The starting design is an 86-residue minibinder against a CheW-like domain-containing protein from Cyanobacteriota. Its first helix lies against the target's strands, while its N-terminal loop and second helix meet the neighbouring loops.

Target: MLLLLFHLGDERYAIDGTKVVEIIPQVLLRKLYQAPKYVAGVFNYRSKIVPAIDLCYLIGEYPCRHCLSTRIIIVNYPMPDGTTRYLGLMAERVTDTLYKSEEEWMSTEVSSEVAAYFGEMIPEKDGMIQRLRVDKLLSDAQRSWLLPENRSQ

Starting design: SENFDYENPDLEEDPVEFLDLIEDFLDDEEHITNVVRSTFGLRAEYRKAAKKRGNKKIAKKLKKQMKKIAKKYGKYLTKEDLKELN

Backbone model:
Amino acid sequence: MLLLLFHLGDERYAIDGTKVVEIIPQVLLRKLYQAPKYVAGVFNYRSKIVPAIDLCYLIGEYPCRHCLSTRIIIVNYPMPDGTTRYLGLMAERVTDTLYKSEEEWMSTEVSSEVAAYFGEMIPEKDGMIQRLRVDKLLSDAQRSWLLPENRSQ
Amino acid sequence: SENFDYENPDLEEDPVEFLDLIEDFLDDEEHITNVVRSTFGLRAEYRKAAKKRGNKKIAKKLKKQMKKIAKKYGKYLTKEDLKELN
Repeated sequence: MLLLLFHLGDERYAIDGTKVVEIIPQVLLRKLYQAPKYVAGVFNYRSKIVPAIDLCYLIGEYPCRHCLSTRIIIVNYPMPDGTTRYLGLMAERVTDTLYKSEEEWMSTEVSSEVAAYFGEMIPEKDGMIQRLRVDKLLSDAQRSWLLPENRSQ
Repeated sequence: SENFDYENPDLEEDPVEFLDLIEDFLDDEEHITNVVRSTFGLRAEYRKAAKKRGNKKIAKKLKKQMKKIAKKYGKYLTKEDLKELN
């Protein structure tokens, strides 16, 4: 599987490359002052208003640093009605890809207390890479807040 | 702009290596064009800010990176984009 690699702080993460629509540099985001802290803002993408989440905030409760390699990963996010919506994922050091056979992936037998979006661990020379499950990133409450049904008009 | 880290690093990132990777990862000509123009434009924005703050070393390095992008990926840049090198 081809993986897109990034960092959240000092830790390496990956998502499935087939979930990625586009990788863009930081763009001017319109802030939503009443939004949860993990919401970086909204931006215009292909004539749609797309929310961007700060993955550093979502997972680690601190903001991404706004450096040249901090980027927004646009994904297709699945909705309960079977449609998809664009979602922006802000992450640090979005600079690399990795091809790994799924046979090299290590299942975590960790308890259900681990967040639903954590997938397999991928062993590498200089440490482990944590795979994220894009389709599990948002809880039902978070999804309903960010991607409300009324926008289908 | 308020949250941009004008003093911090990632200047060691080679933007051409990133764009080469994106071109292999994403095979859509429109997406490649958008990423090339955005990658160049963000450096132009940072360079303007660095100049305003008197940080000549960072501004010079950003210009060098913009020139590298223009050399390999210039076919995706407009004349207006390229004016930022001045």

All structures and binding effects here come from computation rather than experiment. Each variant is compared with the baseline, the best design so far. Residues belong to the binder unless labelled as the target's.

## Variant 1: His31Ala

His31, in helix 2, touches target Glu22 and hydrogen-bonds to target Arg46. What happens with alanine?

Prediction: Computed affinity is about the same. Ala31 still touches target Glu22, and Asp28 gains a salt bridge to target Arg46, which may offset the lost bond.

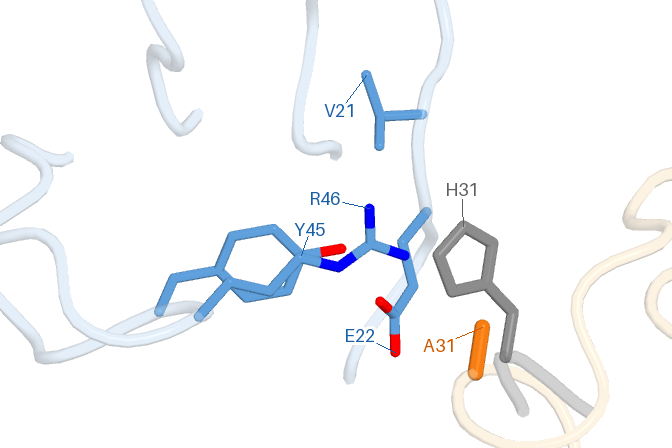
His31Ala near target Glu22 and Arg46, with the old side chain gray, the new one orange and target residues blue. Each close-up shows one of several predicted models, with close polar atoms joined by dashes; some don't hold up in repeat predictions, and the text doesn't count them.

## Variant 2: Leu11Ile

Loop residue Leu11 only grazes target Leu68. Does its isomer make a difference?

Prediction: Modelled affinity holds steady, and the starting design remains the baseline. Ile11 is just as peripheral, which probably explains the tolerance.

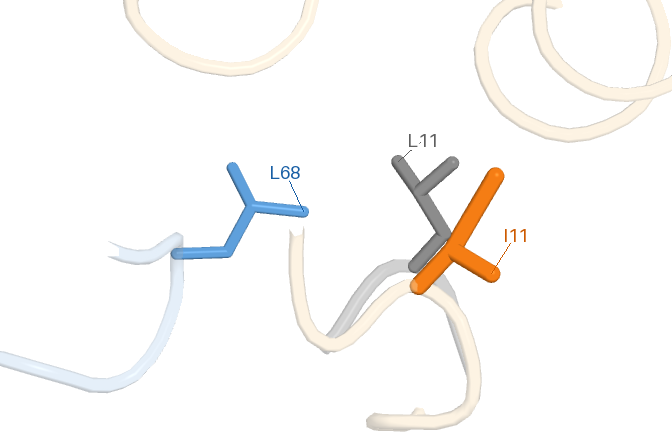
Leu11Ile beside target Leu68.

## Variant 3: Asp24Lys, Glu29Lys, Arg43Tyr

Asp24 in helix 1 and Glu29 in helix 2 lack stable target contacts. Arg43, in helix 2, rests on target Leu68 near target Arg71. What follows from replacing all three?

Prediction: Predicted affinity increases greatly, making this the baseline. Tyr43 keeps the leucine contact without placing a positive charge near target Arg71, and neither lysine engages the target steadily. Relieved repulsion is plausible, but no single substitution can be credited.

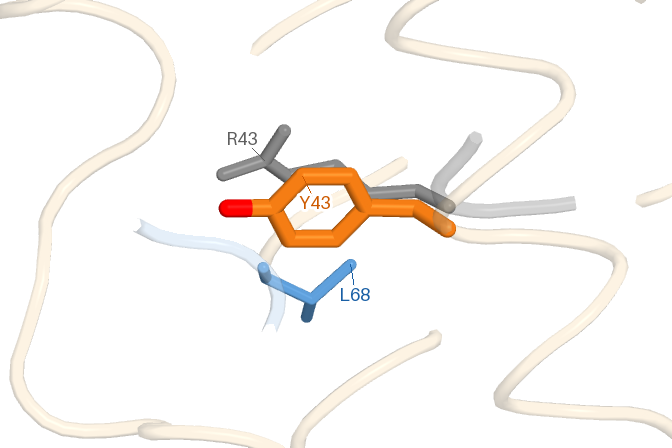
Arg43Tyr beside target Leu68.

## Variant 4: Asp5Leu

Loop residue Asp5 shares a backbone hydrogen bond with target His66. Does its side chain matter?

Prediction: Expected affinity decreases sharply. Leu5 leans against target His66 without that bond, Asn3 loses its bond to the same histidine, and Phe4 leaves target Gln26 and Leu28. Aspartate may help shape this loop.

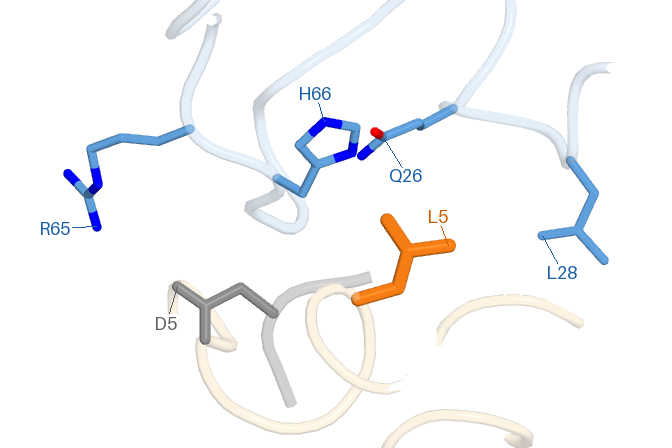
Asp5Leu with target Gln26, Leu28, Arg65 and His66.

## Variant 5: Tyr43Ala

Tyr43 lies against target Leu68. How does a methyl group compare with its ring?

Prediction: There is a large decrease in predicted affinity. Ala43 still reaches the leucine, but the Asn3 bond and Phe4 packing are lost. Being uncharged is apparently not enough here, and the ring may support the surrounding interface.

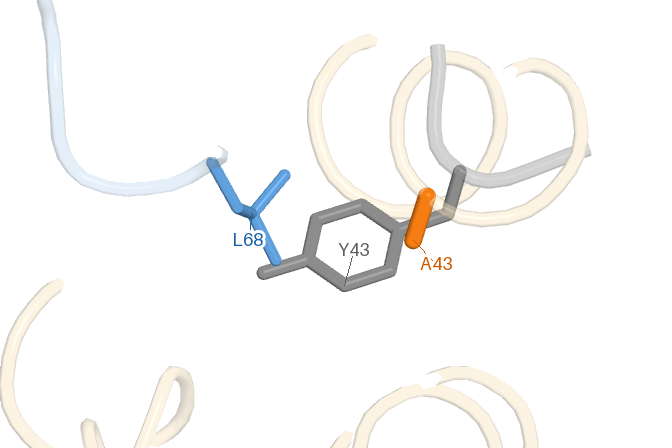
Tyr43Ala beside target Leu68.

## Variant 6: Ser38Ala

Ser38, in helix 2, sits against target Pro25. What does removing its hydroxyl do?

Prediction: Computed affinity is essentially unchanged, and serine stays. Ala38 makes the same contact, suggesting that the hydroxyl adds little.

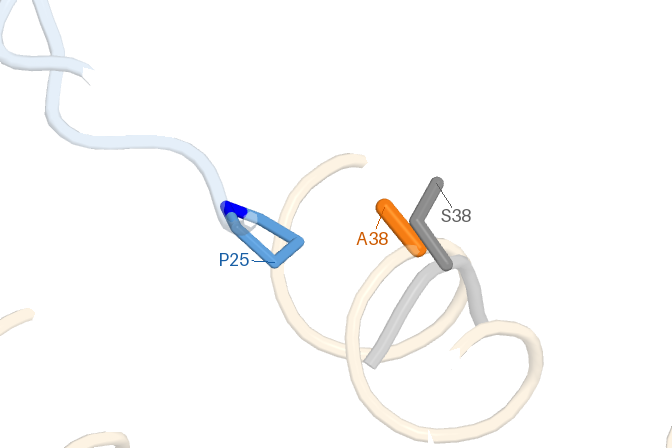
Ser38Ala beside target Pro25.

## Variant 7: Pro9Glu

Loop residue Pro9 meets target Leu68 through packing and a backbone hydrogen bond. How does glutamate fare?

Prediction: Modelled affinity decreases steeply. Glu9 touches target Cys67 and Leu68 and bonds to the latter's backbone, yet Asn3 and Phe4 lose contacts. Proline's rigid ring probably helps organize the loop.

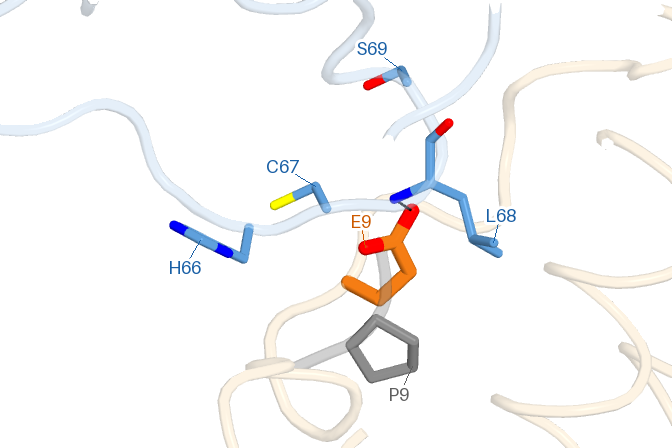
Pro9Glu with target His66, Cys67, Leu68 and Ser69.

## Variant 8: Leu21Tyr, Leu42Ala, Tyr46Arg

Leu21, in helix 1, contacts target Leu4, Thr95, Asp96 and Thr97. In helix 2, Leu42 and Tyr46 touch target Leu68, and Tyr46 bonds to the backbone of target His66. What if all three change?

Prediction: Predicted affinity decreases greatly, and the binder cannot be placed reliably. Both helices may lose their fit, but there are no dependable contacts to show this.

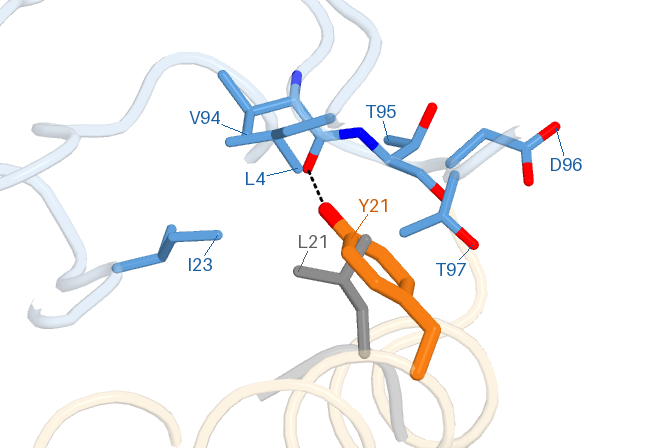
Leu21Tyr with target Leu4, Ile23, Thr95 and Thr97.

## Variant 9: Leu21Ile, Thr39Gly, Tyr43Ile

Leu21 lies on the target's strands, Thr39 in helix 2 brushes target Pro25, and Tyr43 meets target Leu68. How does this combination compare?

Prediction: Expected affinity decreases markedly, with no trustworthy binding arrangement. Glycine can weaken a helix and isoleucine changes the packing shape, but the cause is unresolved.

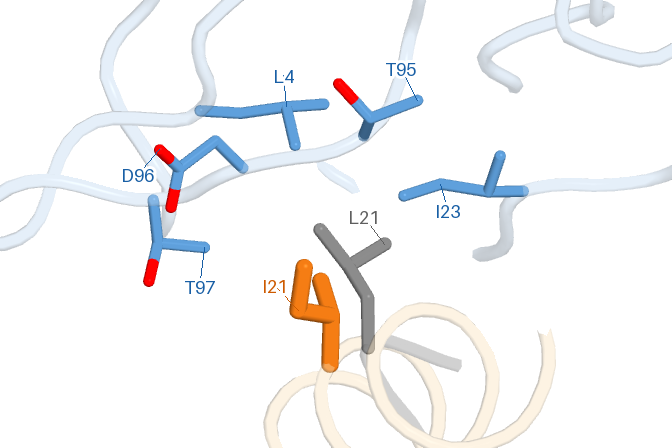
Leu21Ile with target Leu4, Ile23, Thr95 and Thr97.

## Variant 10: Phe18Ile

Phe18, in helix 1, rests on target Ile23 and Arg71. What does a smaller hydrophobic residue do?

Prediction: Computed affinity decreases substantially. Ile18 touches target Arg71 and Thr95 but no longer target Ile23. The broad ring probably spans a surface that isoleucine cannot.

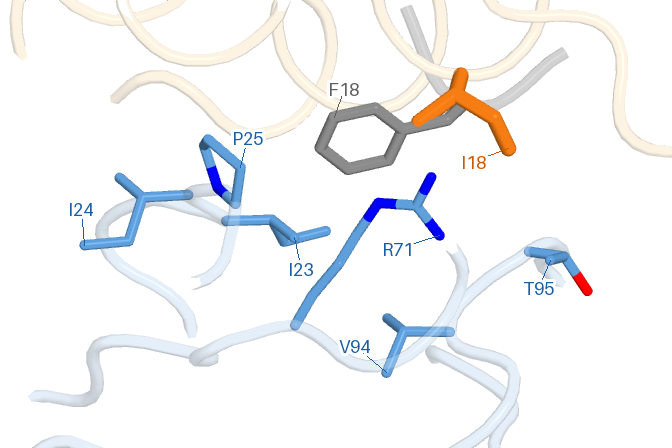
Phe18Ile with target Ile23, Arg71 and Thr95.

## Variant 11: Phe18Ala, Leu21Ile, Thr39Gln

Phe18 and Leu21 cover target Ile23 and Leu4 respectively, while Thr39 skims target Pro25. What is the net effect of these substitutions?

Prediction: The result is a large decrease in modelled affinity. Gln39 gains a hydrogen bond to target Arg71, but Ala18 and Ile21 lose those hydrophobic partners. The new bond seemingly cannot repay the lost packing.

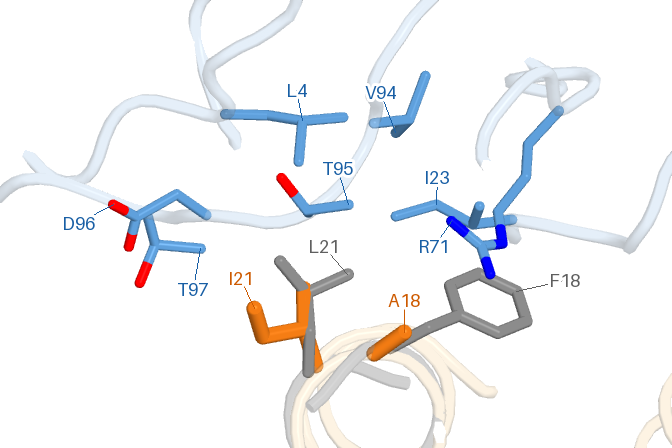
Leu21Ile and Phe18Ala with target Leu4, Ile23, Arg71 and Thr95.

## Variant 12: Asn8Asp, Pro9Ile, Thr39Ser

Loop residue Asn8 lightly touches target Cys67, Pro9 holds target Leu68, and Thr39 grazes target Pro25. How does binding respond?

Prediction: Predicted affinity decreases sharply, and the binder's placement is uncertain. Losing proline is a reasonable suspect given Pro9Glu, though the other substitutions may contribute.

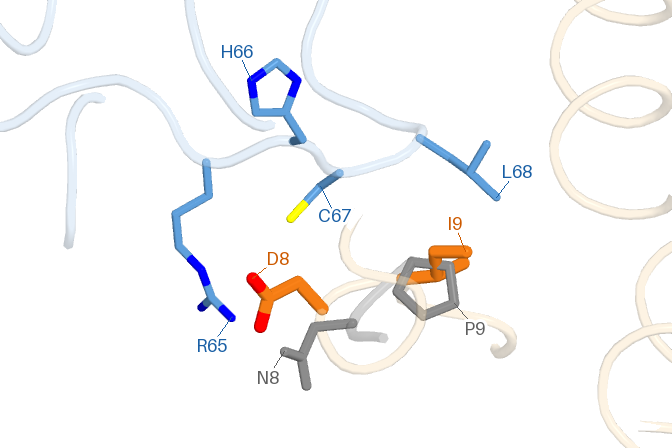
Pro9Ile and Asn8Asp with target His66, Cys67 and Leu68.

## Variant 13: Leu42Asp

Leu42 presses against target Leu68. What happens when it becomes acidic?

Prediction: Expected affinity decreases. Asp42 scarcely reaches the target leucine, and Pro9 also stops packing there. A short, charged side chain is probably a poor partner for this nonpolar spot.

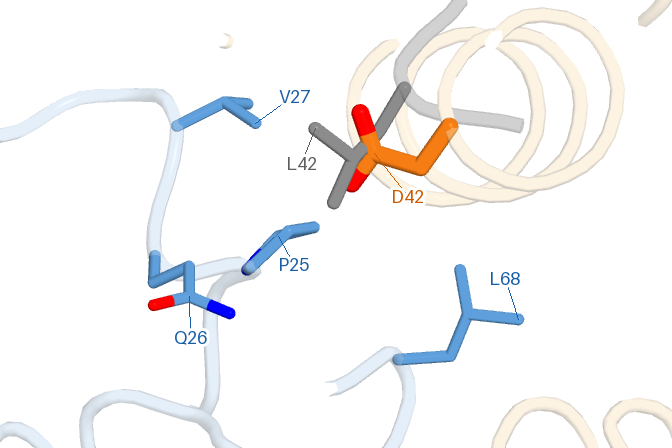
Leu42Asp with target Pro25 and Leu68.

## Variant 14: Leu26Asn

Leu26, in the loop after helix 1, touches target Glu22. How does a polar amide compare?

Prediction: Computed affinity increases, and Leu26Asn joins the baseline. Asn26 only brushes target Val21, and Phe25 loses contact with target Leu2, so the contacts do not explain the gain. Asparagine may better suit a loop near an acidic residue.

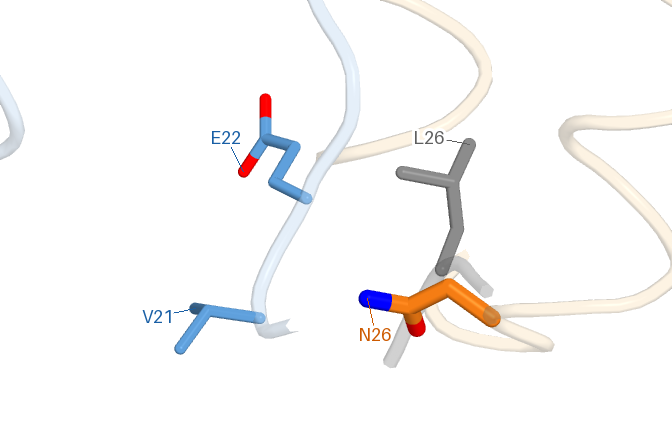
Leu26Asn with target Val21 and Glu22.

## Variant 15: Asn3Lys

Loop residue Asn3 touches target Leu28 and makes a backbone hydrogen bond to target His66. What does lysine change?

Prediction: Modelled affinity stays about level, so asparagine is kept. Lys3 loosens both contacts, but gains elsewhere, including a salt bridge from Asp10 to target Arg93, may compensate.

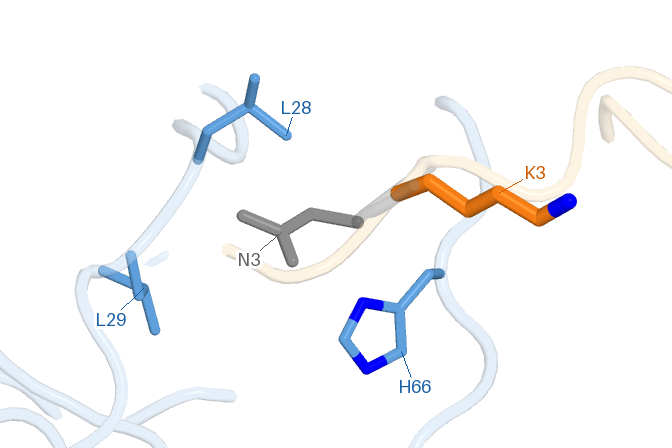
Asn3Lys with target Leu28, Leu29 and His66.

## Variant 16: Phe4Thr, Pro9Leu, Asp10Val

In the N-terminal loop, Phe4 covers target Gln26, Val27 and Leu28, Pro9 holds target Leu68, and Asp10 hydrogen-bonds to target Ser69. What comes of changing them together?

Prediction: Predicted affinity decreases greatly. Val10 touches target Cys67 and Leu68, but Thr4 and Leu9 make little contact, and the loop's backbone bonds to target His66 disappear. The loop seems to lose its seating.

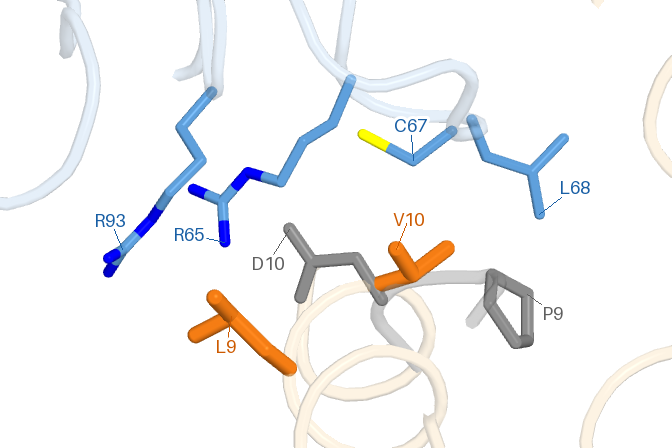
Pro9Leu and Asp10Val with target Arg65, Cys67, Leu68 and Arg93, the old binder overlaid on the new pose.

## Variant 17: Tyr46Arg

Tyr46 bonds to the backbone of target His66 and lies against target Leu68. How does arginine perform as a lone substitution?

Prediction: Expected affinity decreases steeply. Arg46 lacks the bond and hardly meets the leucine, while Phe4 shifts position. Tyrosine likely suits this site by combining a packing ring with a well-placed hydroxyl.

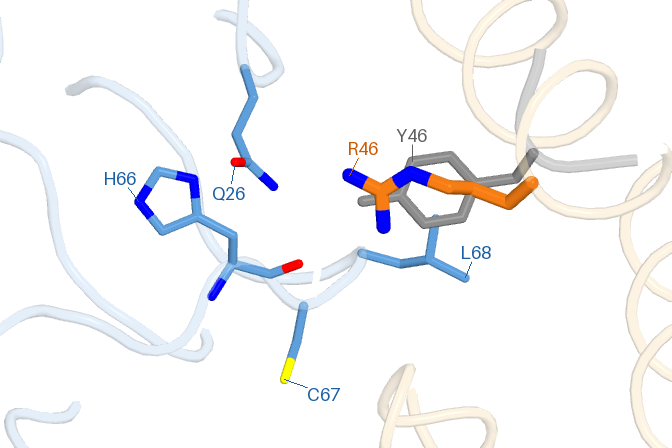
Tyr46Arg with target Gln26, His66, Cys67 and Leu68.

## Variant 18: Asn3Leu, Asp5Tyr, Tyr46Trp

Asn3, Asp5 and Tyr46 all hydrogen-bond to target His66. What do bulkier residues bring?

Prediction: Computed affinity shows a large decrease, and no reliable bound structure emerges. Disruption around the histidine is plausible but cannot be traced to one substitution.

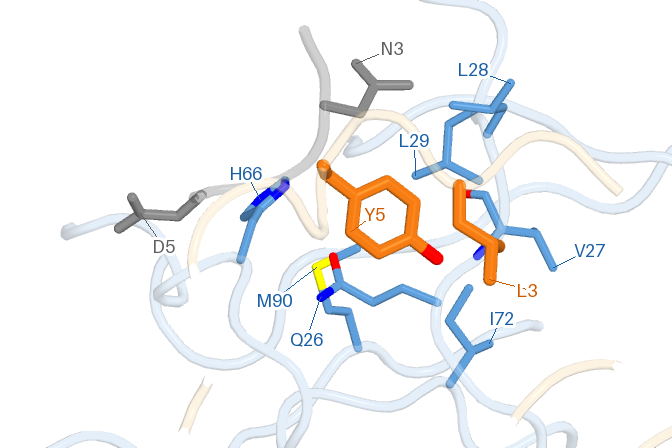
Asn3Leu and Asp5Tyr with target Gln26, Leu28 and His66, the variant overlaid on the earlier design's pose.

## Variant 19: Ile22Ser

Ile22, in helix 1, sits against target Ile23. What happens with a small polar side chain?

Prediction: Predicted affinity increases, and this becomes the baseline. Ser22 hydrogen-bonds to the backbone of target Ile23. Phe18 extends onto target Ile24 and Pro25, while Leu21 trades target Asp96 and Thr97 for target Ile23. The new bond and reduced bulk may let the helix settle more snugly.

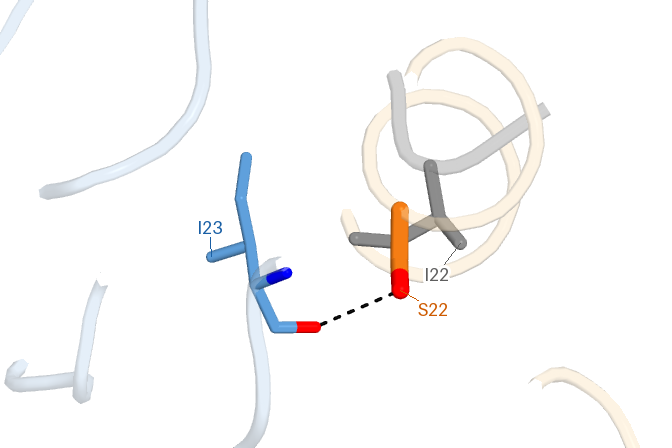
Ile22Ser beside target Ile23.

## What the predictions favor

The best design is variant 19, which carries Ile22Ser, Asp24Lys, Leu26Asn, Glu29Lys and Arg43Tyr. Its predicted affinity is far above the start's, and its interface is modelled with confidence. Here Lys24 hydrogen-bonds to target Thr97, and Asn26 touches target Glu22.

Final design: SENFDYENPDLEEDPVEFLDLSEKFNDDKEHITNVVRSTFGLYAEYRKAAKKRGNKKIAKKLKKQMKKIAKKYGKYLTKEDLKELN

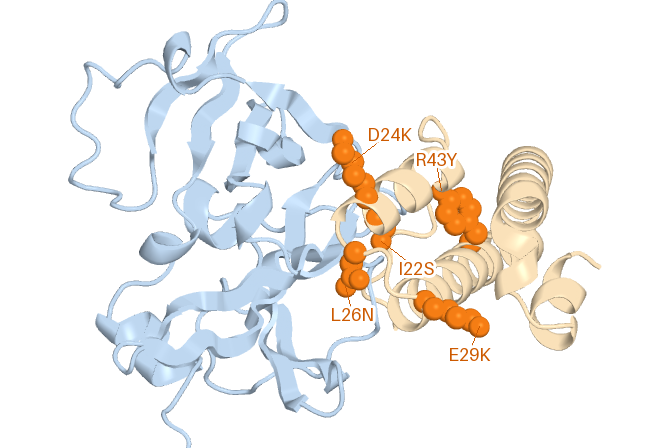
The final complex, with the target pale blue, the binder pale orange and side chains that differ from the start as orange spheres.

On the target's strands, the predictions favor an aromatic Phe18 and a hydrophobic Leu21 around target Ile23, with a small hydrogen-bonding residue at position 22. Phe25 also packs broadly there, though no variant tests it. Polar asparagine is preferred to leucine at position 26.

Around target Leu68, they favor nonpolar Leu42 and the rings of Tyr43 and Tyr46, the latter also bonding to the backbone of target His66. The N-terminal loop does best with Asp5 and Pro9, which make backbone bonds to the target and appear to keep Phe4 against target Gln26 and Leu28.

Positions 3, 11, 31 and 38 tolerate the single substitutions tried. The changes to avoid, as modelled, are shrinking Phe18 or Tyr43, putting charge at positions 42 or 46, and replacing Asp5 or Pro9.